# An antibody meets the strands of a gp18 domain

Let's begin with the surface our antibody covers: a patch made mostly of β-strands, including one at the N-terminus, where lysines lie among valines and aromatic rings. It belongs to a Cyanophage baseplate Pam3 plug gp18 domain-containing protein from Vibrionaceae.

Here is the target: MKVKFSFNTYYSETRVSVTLDSVGYDIELIWLDVEELWIASVYQNGRAVTEGRVVVVDMDLFGNIPNVGKLTFEGEKPNRNNIGVDCFLFYYEVSNV

And here is the starting antibody Fv: VH: EVQLVESGGGLIQPGGSLRLSCAASGFTFSSSDMSWVRQAPGKGLEWVSVIDSKGNIYYADSVKGRFTISRDNSKNTLYLQMSSLRAEDTAVYYCAREINMNIVYWGQGTMVTVSS VL: DIQMTQSPFTLSASVGDRVTITCRASQSIFSQLNWYQQKPGKAPKLLIYAANKLQSGVPSRFSGSESGTDFTLTISSLQPEDFATYYCQQNFMYPFTFGQGTKVEIK

Co-folded model of the target and the binder:
Amino acid sequence: MKVKFSFNTYYSETRVSVTLDSVGYDIELIWLDVEELWIASVYQNGRAVTEGRVVVVDMDLFGNIPNVGKLTFEGEKPNRNNIGVDCFLFYYEVSNV
Amino acid sequence: EVQLVESGGGLIQPGGSLRLSCAASGFTFSSSDMSWVRQAPGKGLEWVSVIDSKGNIYYADSVKGRFTISRDNSKNTLYLQMSSLRAEDTAVYYCAREINMNIVYWGQGTMVTVSS
Amino acid sequence: DIQMTQSPFTLSASVGDRVTITCRASQSIFSQLNWYQQKPGKAPKLLIYAANKLQSGVPSRFSGSESGTDFTLTISSLQPEDFATYYCQQNFMYPFTFGQGTKVEIK
């Protein structure tokens, strides 16, 4: 399973609820106007899995969690207007192969 | 101009094997995600497999364990090794280029007929 | 796997008609839906990506919309070259899945 996420980035705060490998997550993106960057937070059952992470490409948001897939932004350097254009969030399942 | 040219289709008996090739030009092949999509005669489209530029591979359940997708970046060529072929594998097989998980460019297809 | 249910399977129309084709996903795919056009003996052509964005070179009479898991392709004024089969396809996750197709025929 490989998943590509779609966020409505018209809003400076946007959230999607998704099931990844039979586990439900909420993924939140917030644009910080002064800092000019996105931050990402991931929740499972209302509990933070990771919180307030600066969005940087090729960094695994699940990197400190054993035996889960990889959740990472890929593409061009993120800015206010390019999430879902040339910078994308992907989830890669844990492969048994 | 992006060009994708499939070859290697033909008539084969059930249980047989066949290798399809796709010659690619007009884009940087090594940085591109490449896929196979098939269409049985008079039927709809069915996605078969993808190999991305990083080497990750995904298959449709209907072909998993029987088909192997591969690429040779030095020859700008995509392959589909098909084995344990069945009558339901009879289709036109399209080579395709994906951009951001969108199937944007398609070849003209090669026909595979699996029949006794 | 995500099932894509397309309707109608066949549609008869005249040049100049407004044509609407619908597609329903079996789960949330957000806006990750593409529309393709296929003419007999030809490879498919991408028309719409991300539910409502026109691919380069596609005429503006084509449009897409979404509401929840329901997606619509609209041709505002059908032209002779638009008689073809249309497919929806989810690209939210691998494996990709297509709708069964809608054949648009001359009335």

Every structure and outcome here is computed, and none has been checked by experiment. Numbering runs sequentially along each chain. I'll call antibody residues heavy or light; the others belong to the target. Each step tests one swap against the current lead, the best design so far, and swaps carry forward only when I say so.

## Along the N-terminal strand

We start with light F92→I, in CDR-L3. The phenylalanine rests on target V3 and V18, while its backbone hydrogen-bonds to that of K4. Introducing isoleucine is predicted to lower binding sharply. No reliable pose emerges; perhaps a shorter, β-branched side chain cannot span both valines while keeping the backbones paired.

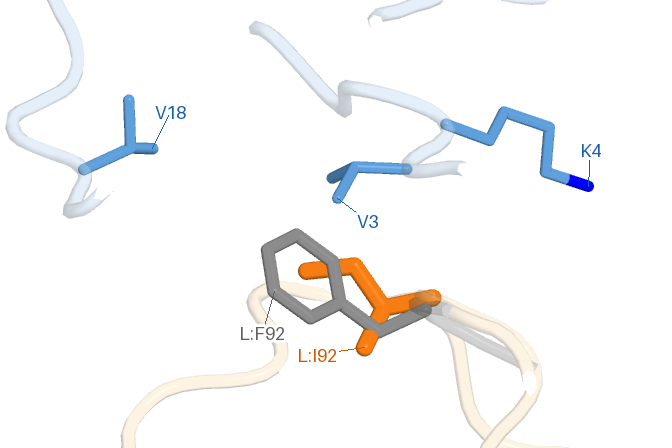
Light F92→I, with the old side chain in gray, the new one in orange, and target V3, K4 and V18 in blue. The close-ups each come from a single predicted structure, whose polar contacts are dashed; the text follows the consensus of the predictions, so the two can differ.

Next comes heavy D52→E, in CDR-H2, where aspartate just grazes target K2. The variant shows essentially unchanged predicted binding, so aspartate stays. Glutamate does reach K2, lying against it and forming a salt bridge, and the contacts don't explain why this brings no gain.

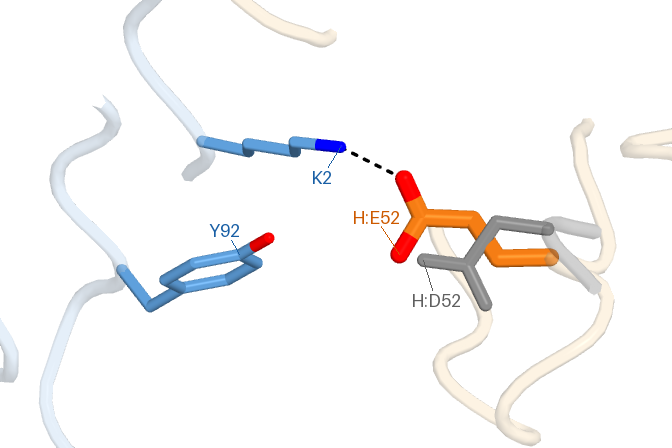
Heavy D52→E beside target K2 and Y92.

Light M93→F replaces a CDR-L3 methionine lying against target M1 and V3. It leaves the modelled hold far looser than the current lead's. The antibody's placement becomes uncertain, possibly because a rigid ring cannot settle where a flexible chain does.

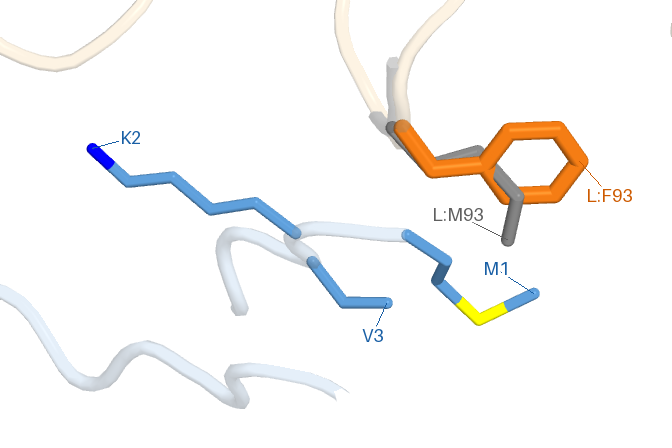
Light M93→F with target M1, K2 and V3.

## Around target K4

In the same loop, light N91→L changes an asparagine that only brushes target K4. This yields a much looser binder in the prediction. There is no trustworthy pose to inspect, but leucine may be a poor neighbour for the lysine's charged tip.

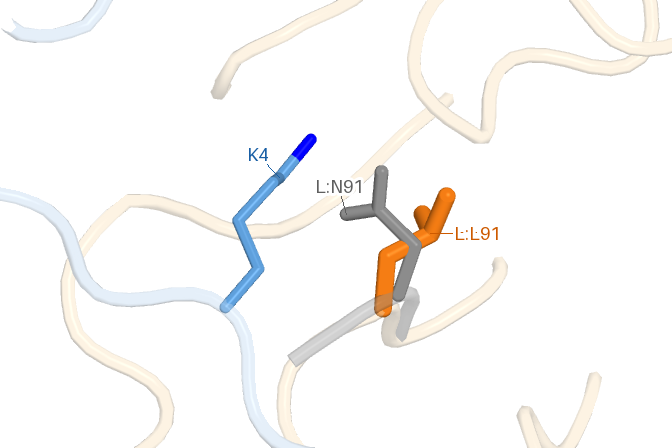
Light N91→L near target K4, overlaid on the earlier design's pose.

Now take light Q32→L, in CDR-L1. The glutamine hydrogen-bonds to target K4 and leans on S6. Introducing leucine is expected to raise binding, and this becomes the current lead. Leucine gives up the hydrogen bond and packs against both residues. Lysine has a long hydrocarbon stem, and covering it is probably worth more here than the polar contact.

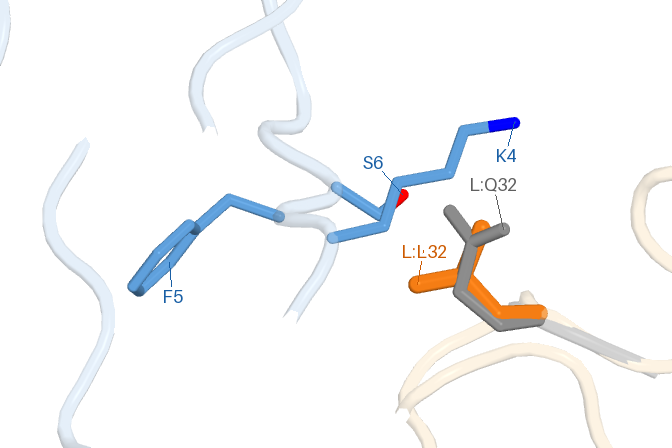
Light Q32→L against target K4, F5 and S6.

Light F92→H returns us to the ring over target V3 and V18. The variant shows reduced predicted binding. Histidine keeps the backbone pairing and adds a hydrogen bond to the K4 backbone, but loses both valines. The extra bond apparently cannot repay the lost hydrophobic packing.

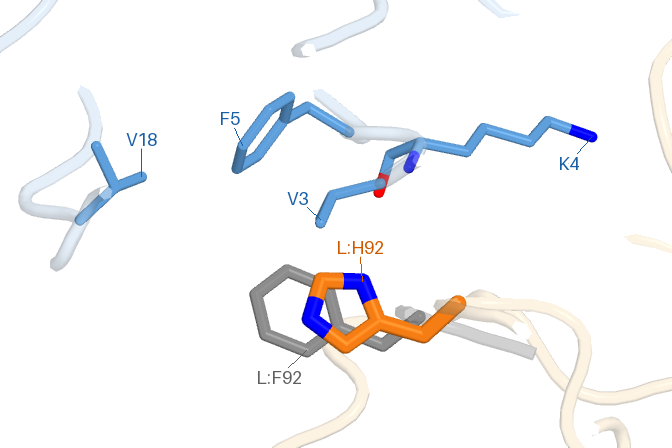
Light F92→H among target V3, K4, F5 and V18.

## The heavy-chain loops

Heavy D33→S alters a CDR-H1 aspartate with no lasting target contact. The swap leaves the computed hold much looser. No dependable pose results, and direct contacts offer no explanation. The aspartate might shape the loops, or supply negative charge near target K2.

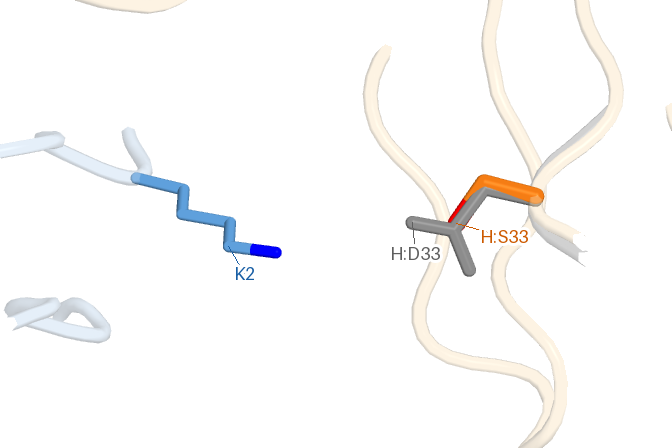
Heavy D33→S near target K2, superimposed on the earlier design's pose.

With heavy Y58→Q, we exchange a CDR-H2 ring that lies on target M1 and K2. The result is a far looser predicted binder. Its position on the target is unresolved; glutamine presumably lacks the broad, flat face those two long side chains rest against.

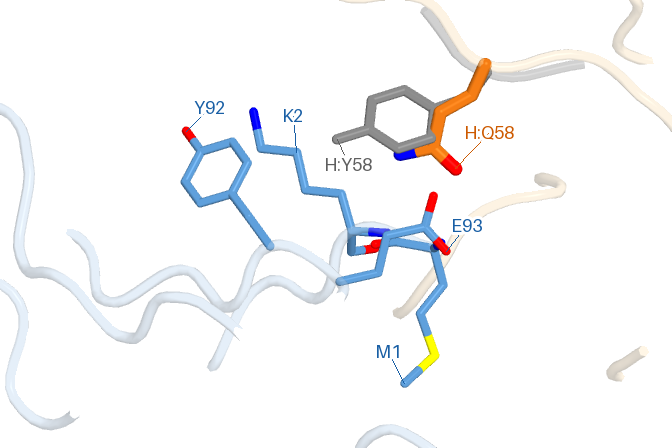
Heavy Y58→Q with target M1, K2, Y92 and E93, placed on the earlier design's pose.

Heavy M101→F takes us to CDR-H3, where methionine nestles among target K2, K4 and F90. Introducing phenylalanine is predicted to lower binding greatly. We get no convincing complex. Both residues are hydrophobic, so shape is the likelier problem.

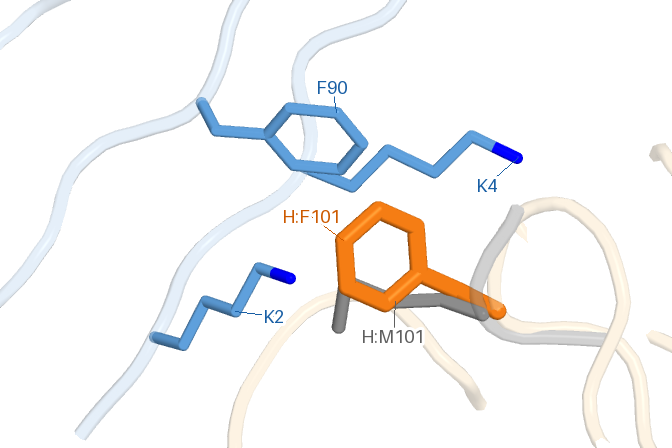
Heavy M101→F among target K2, K4 and F90, set on the earlier design's pose.

## The light chain across two strands

Light F30→L changes a CDR-L1 ring that contacts target V16. The variant shows improved predicted binding and becomes the current lead. Though smaller, leucine touches F5 and V18 as well as V16, suggesting that it fits more snugly into this hydrophobic patch. Elsewhere, heavy D52 gains a salt bridge to target K2.

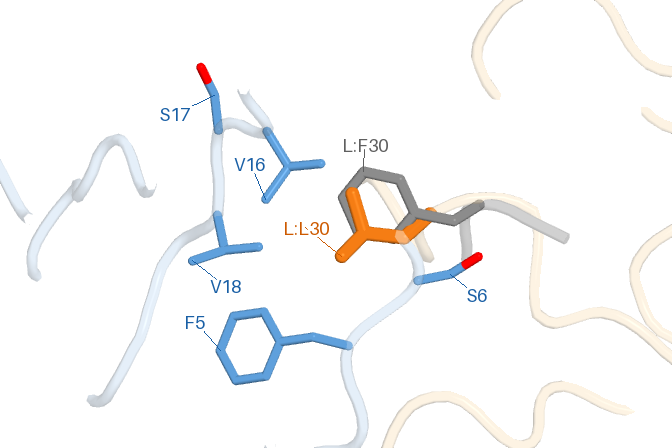
Light F30→L with target F5, S6, V16, S17 and V18.

Consider light Y94→K, in CDR-L3. The tyrosine lies along target K2, and their backbones share a hydrogen bond. The swap leaves the modelled grip far looser. No pose is credible, plausibly because a packing ring has given way to a positive charge beside another lysine.

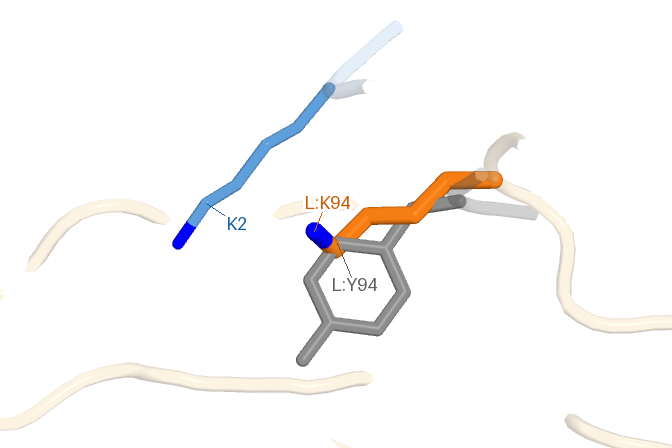
Light Y94→K beside target K2, overlaid on the earlier design's pose.

Light S28→G removes a CDR-L1 side chain that skims target S17. This yields a binder predicted to be about equivalent to the current lead, which keeps its serine. Glycine makes no persistent contact, so that glancing touch probably contributes little.

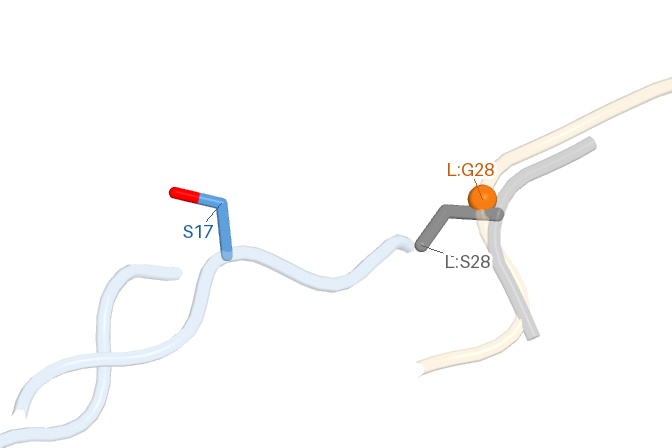
Light S28→G next to target S17.

Light L30→Y replaces the leucine on target F5, V16 and V18. Introducing tyrosine is expected to lower binding steeply. It keeps V16 and hydrogen-bonds to the S17 backbone, but loses F5 and V18. Heavy D52 also loses its bridge to K2, heavy K54 approaches the like-charged target K70, and heavy N56 picks up target Y92 and N96. Such distant changes suggest that the bulky ring shifts the whole antibody.

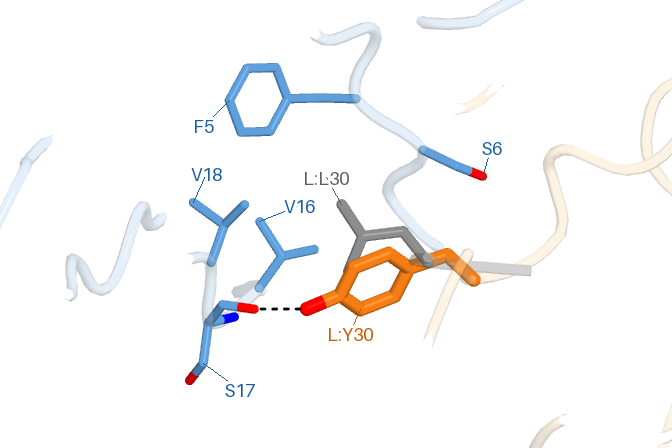
Light L30→Y with target F5, V16, S17 and V18.

In light M93→E, we revisit the methionine on target M1 and V3. The variant shows reduced computed binding. Glutamate still touches both, but the bridge from heavy D52 to target K2 disappears. Holding a charge against two nonpolar side chains is probably costly.

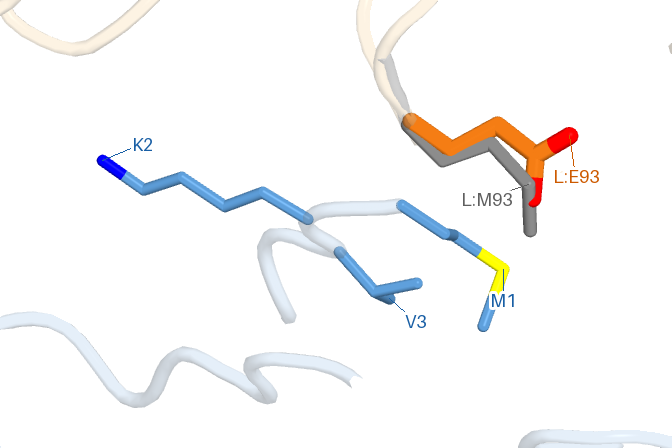
Light M93→E beside target M1, K2 and V3.

Light L30→I trades the leucine covering target F5, V16 and V18 for its isomer. That leaves the predicted hold looser. Isoleucine keeps F5 and V18 but exchanges V16 for polar S6, so moving the branch seems to steer it partly off the hydrophobic patch.

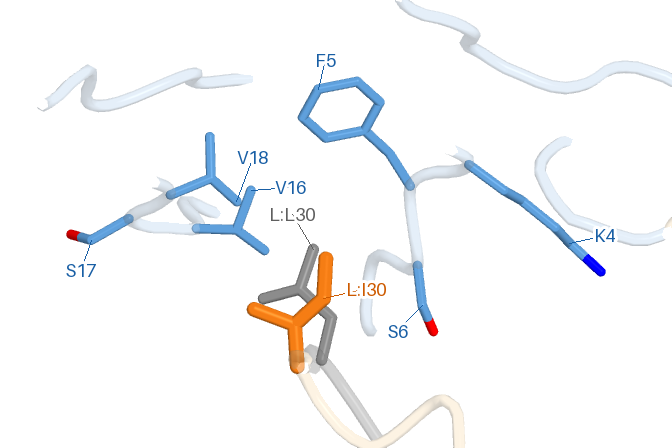
Light L30→I among target F5, S6, V16 and V18.

## From target K2 to K4

We now try heavy D52→E with both CDR-L1 leucines in place and the aspartate already bridging to target K2. This yields a tighter predicted binder, which becomes the current lead. Glutamate keeps the salt bridge, while heavy K54 gains a hydrogen bond to target Y92 and also nears the like-charged K2. The same swap made little difference earlier, so the leucines may have seated the antibody in a way that suits the longer acid.

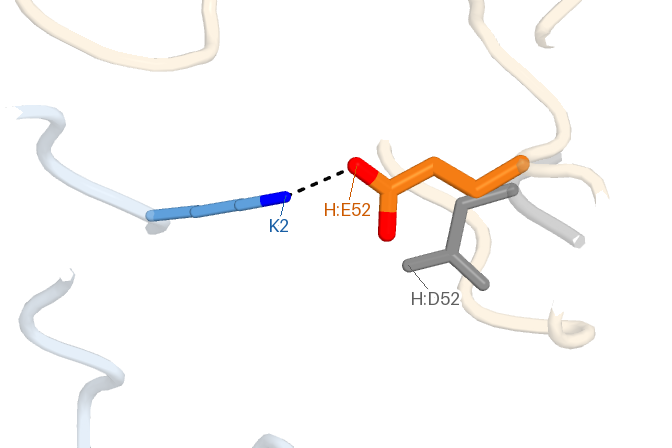
Heavy D52→E facing target K2.

Light F92→L again replaces the ring spanning target V3 and V18. Introducing leucine is predicted to lower binding. It retains V3 and the backbone bond to K4, but both it and light L30 lose V18. Heavy K54 also leaves target Y92 and K2. Together with isoleucine and histidine, this suggests that the position needs both phenylalanine's reach and its nonpolar face.

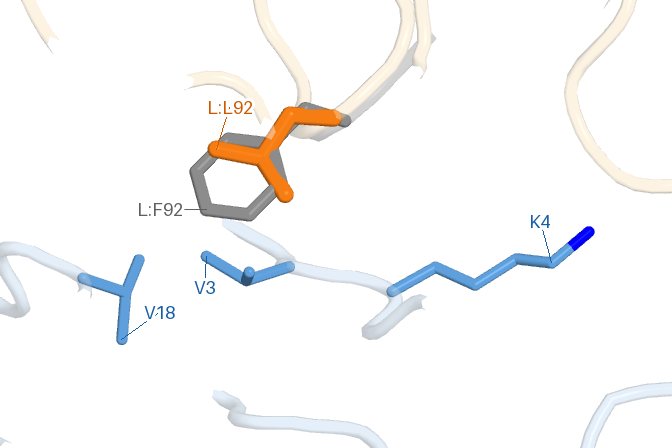
Light F92→L with target V3, K4 and V18.

Light N91→D puts an acid in place of the asparagine brushing target K4. The variant shows improved predicted binding, and we carry it forward. Aspartate forms a salt bridge with K4, heavy M101 adds a backbone hydrogen bond to that lysine, and heavy K54 moves away from target K2. A charged tip seeking a partner would explain both this gain and the earlier loss with leucine here.

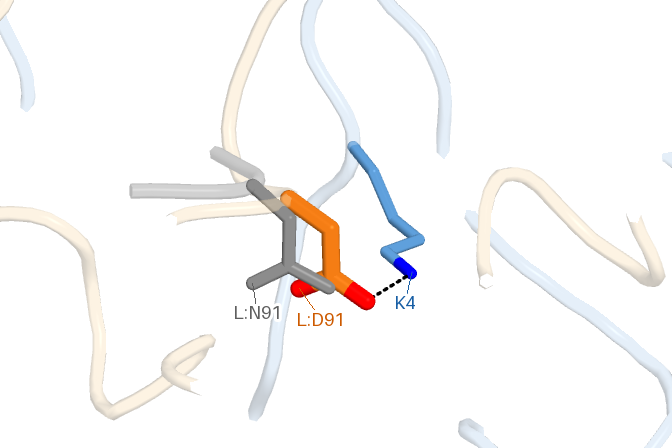
Light N91→D facing target K4.

## The whole interface

The best design overall combines light F30→L, Q32→L and N91→D with heavy D52→E. It is predicted to bind far better than the start, and its interface is modelled with confidence.

Here is its sequence: VH: EVQLVESGGGLIQPGGSLRLSCAASGFTFSSSDMSWVRQAPGKGLEWVSVIESKGNIYYADSVKGRFTISRDNSKNTLYLQMSSLRAEDTAVYYCAREINMNIVYWGQGTMVTVSS VL: DIQMTQSPFTLSASVGDRVTITCRASQSILSLLNWYQQKPGKAPKLLIYAANKLQSGVPSRFSGSESGTDFTLTISSLQPEDFATYYCQQDFMYPFTFGQGTKVEIK

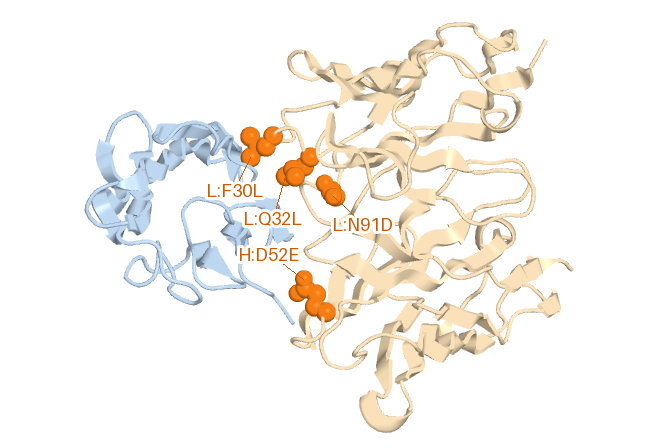
The final complex, with the target in pale blue, the antibody in pale orange, and side chains that differ from the start as orange spheres.

So what does this target want? The predictions favor a binder that pairs with the backbone of its N-terminal strand, through light F92 and Y94, and serves both stem and tip of each lysine there. For target K2, that means the rings of heavy Y58 and light Y94 plus an acid at heavy 52, preferably glutamate once the leucines are present. For target K4, it means light L32 for packing and light D91 for charge. Flexible heavy M101 touches both lysines and target F90.

On the hydrophobic patch, the predictions favor precise shapes: leucine at light 30, phenylalanine at light 92 and methionine at light 93. Heavy K54 bridges to target E74 and heavy N100 contacts K4 and F88, although no swap tests either. Light 28 tolerates glycine, whereas heavy D33 appears worth keeping despite having no steady contact.

They disfavor rings in place of the two methionines or light L30, β-branching at light 30 or 92, glutamine for the ring at heavy 58, leucine at light 91, an acid at light 93 and lysine at light 94. And on this surface, they repeatedly prefer well-fitted hydrophobic packing to an extra hydrogen bond.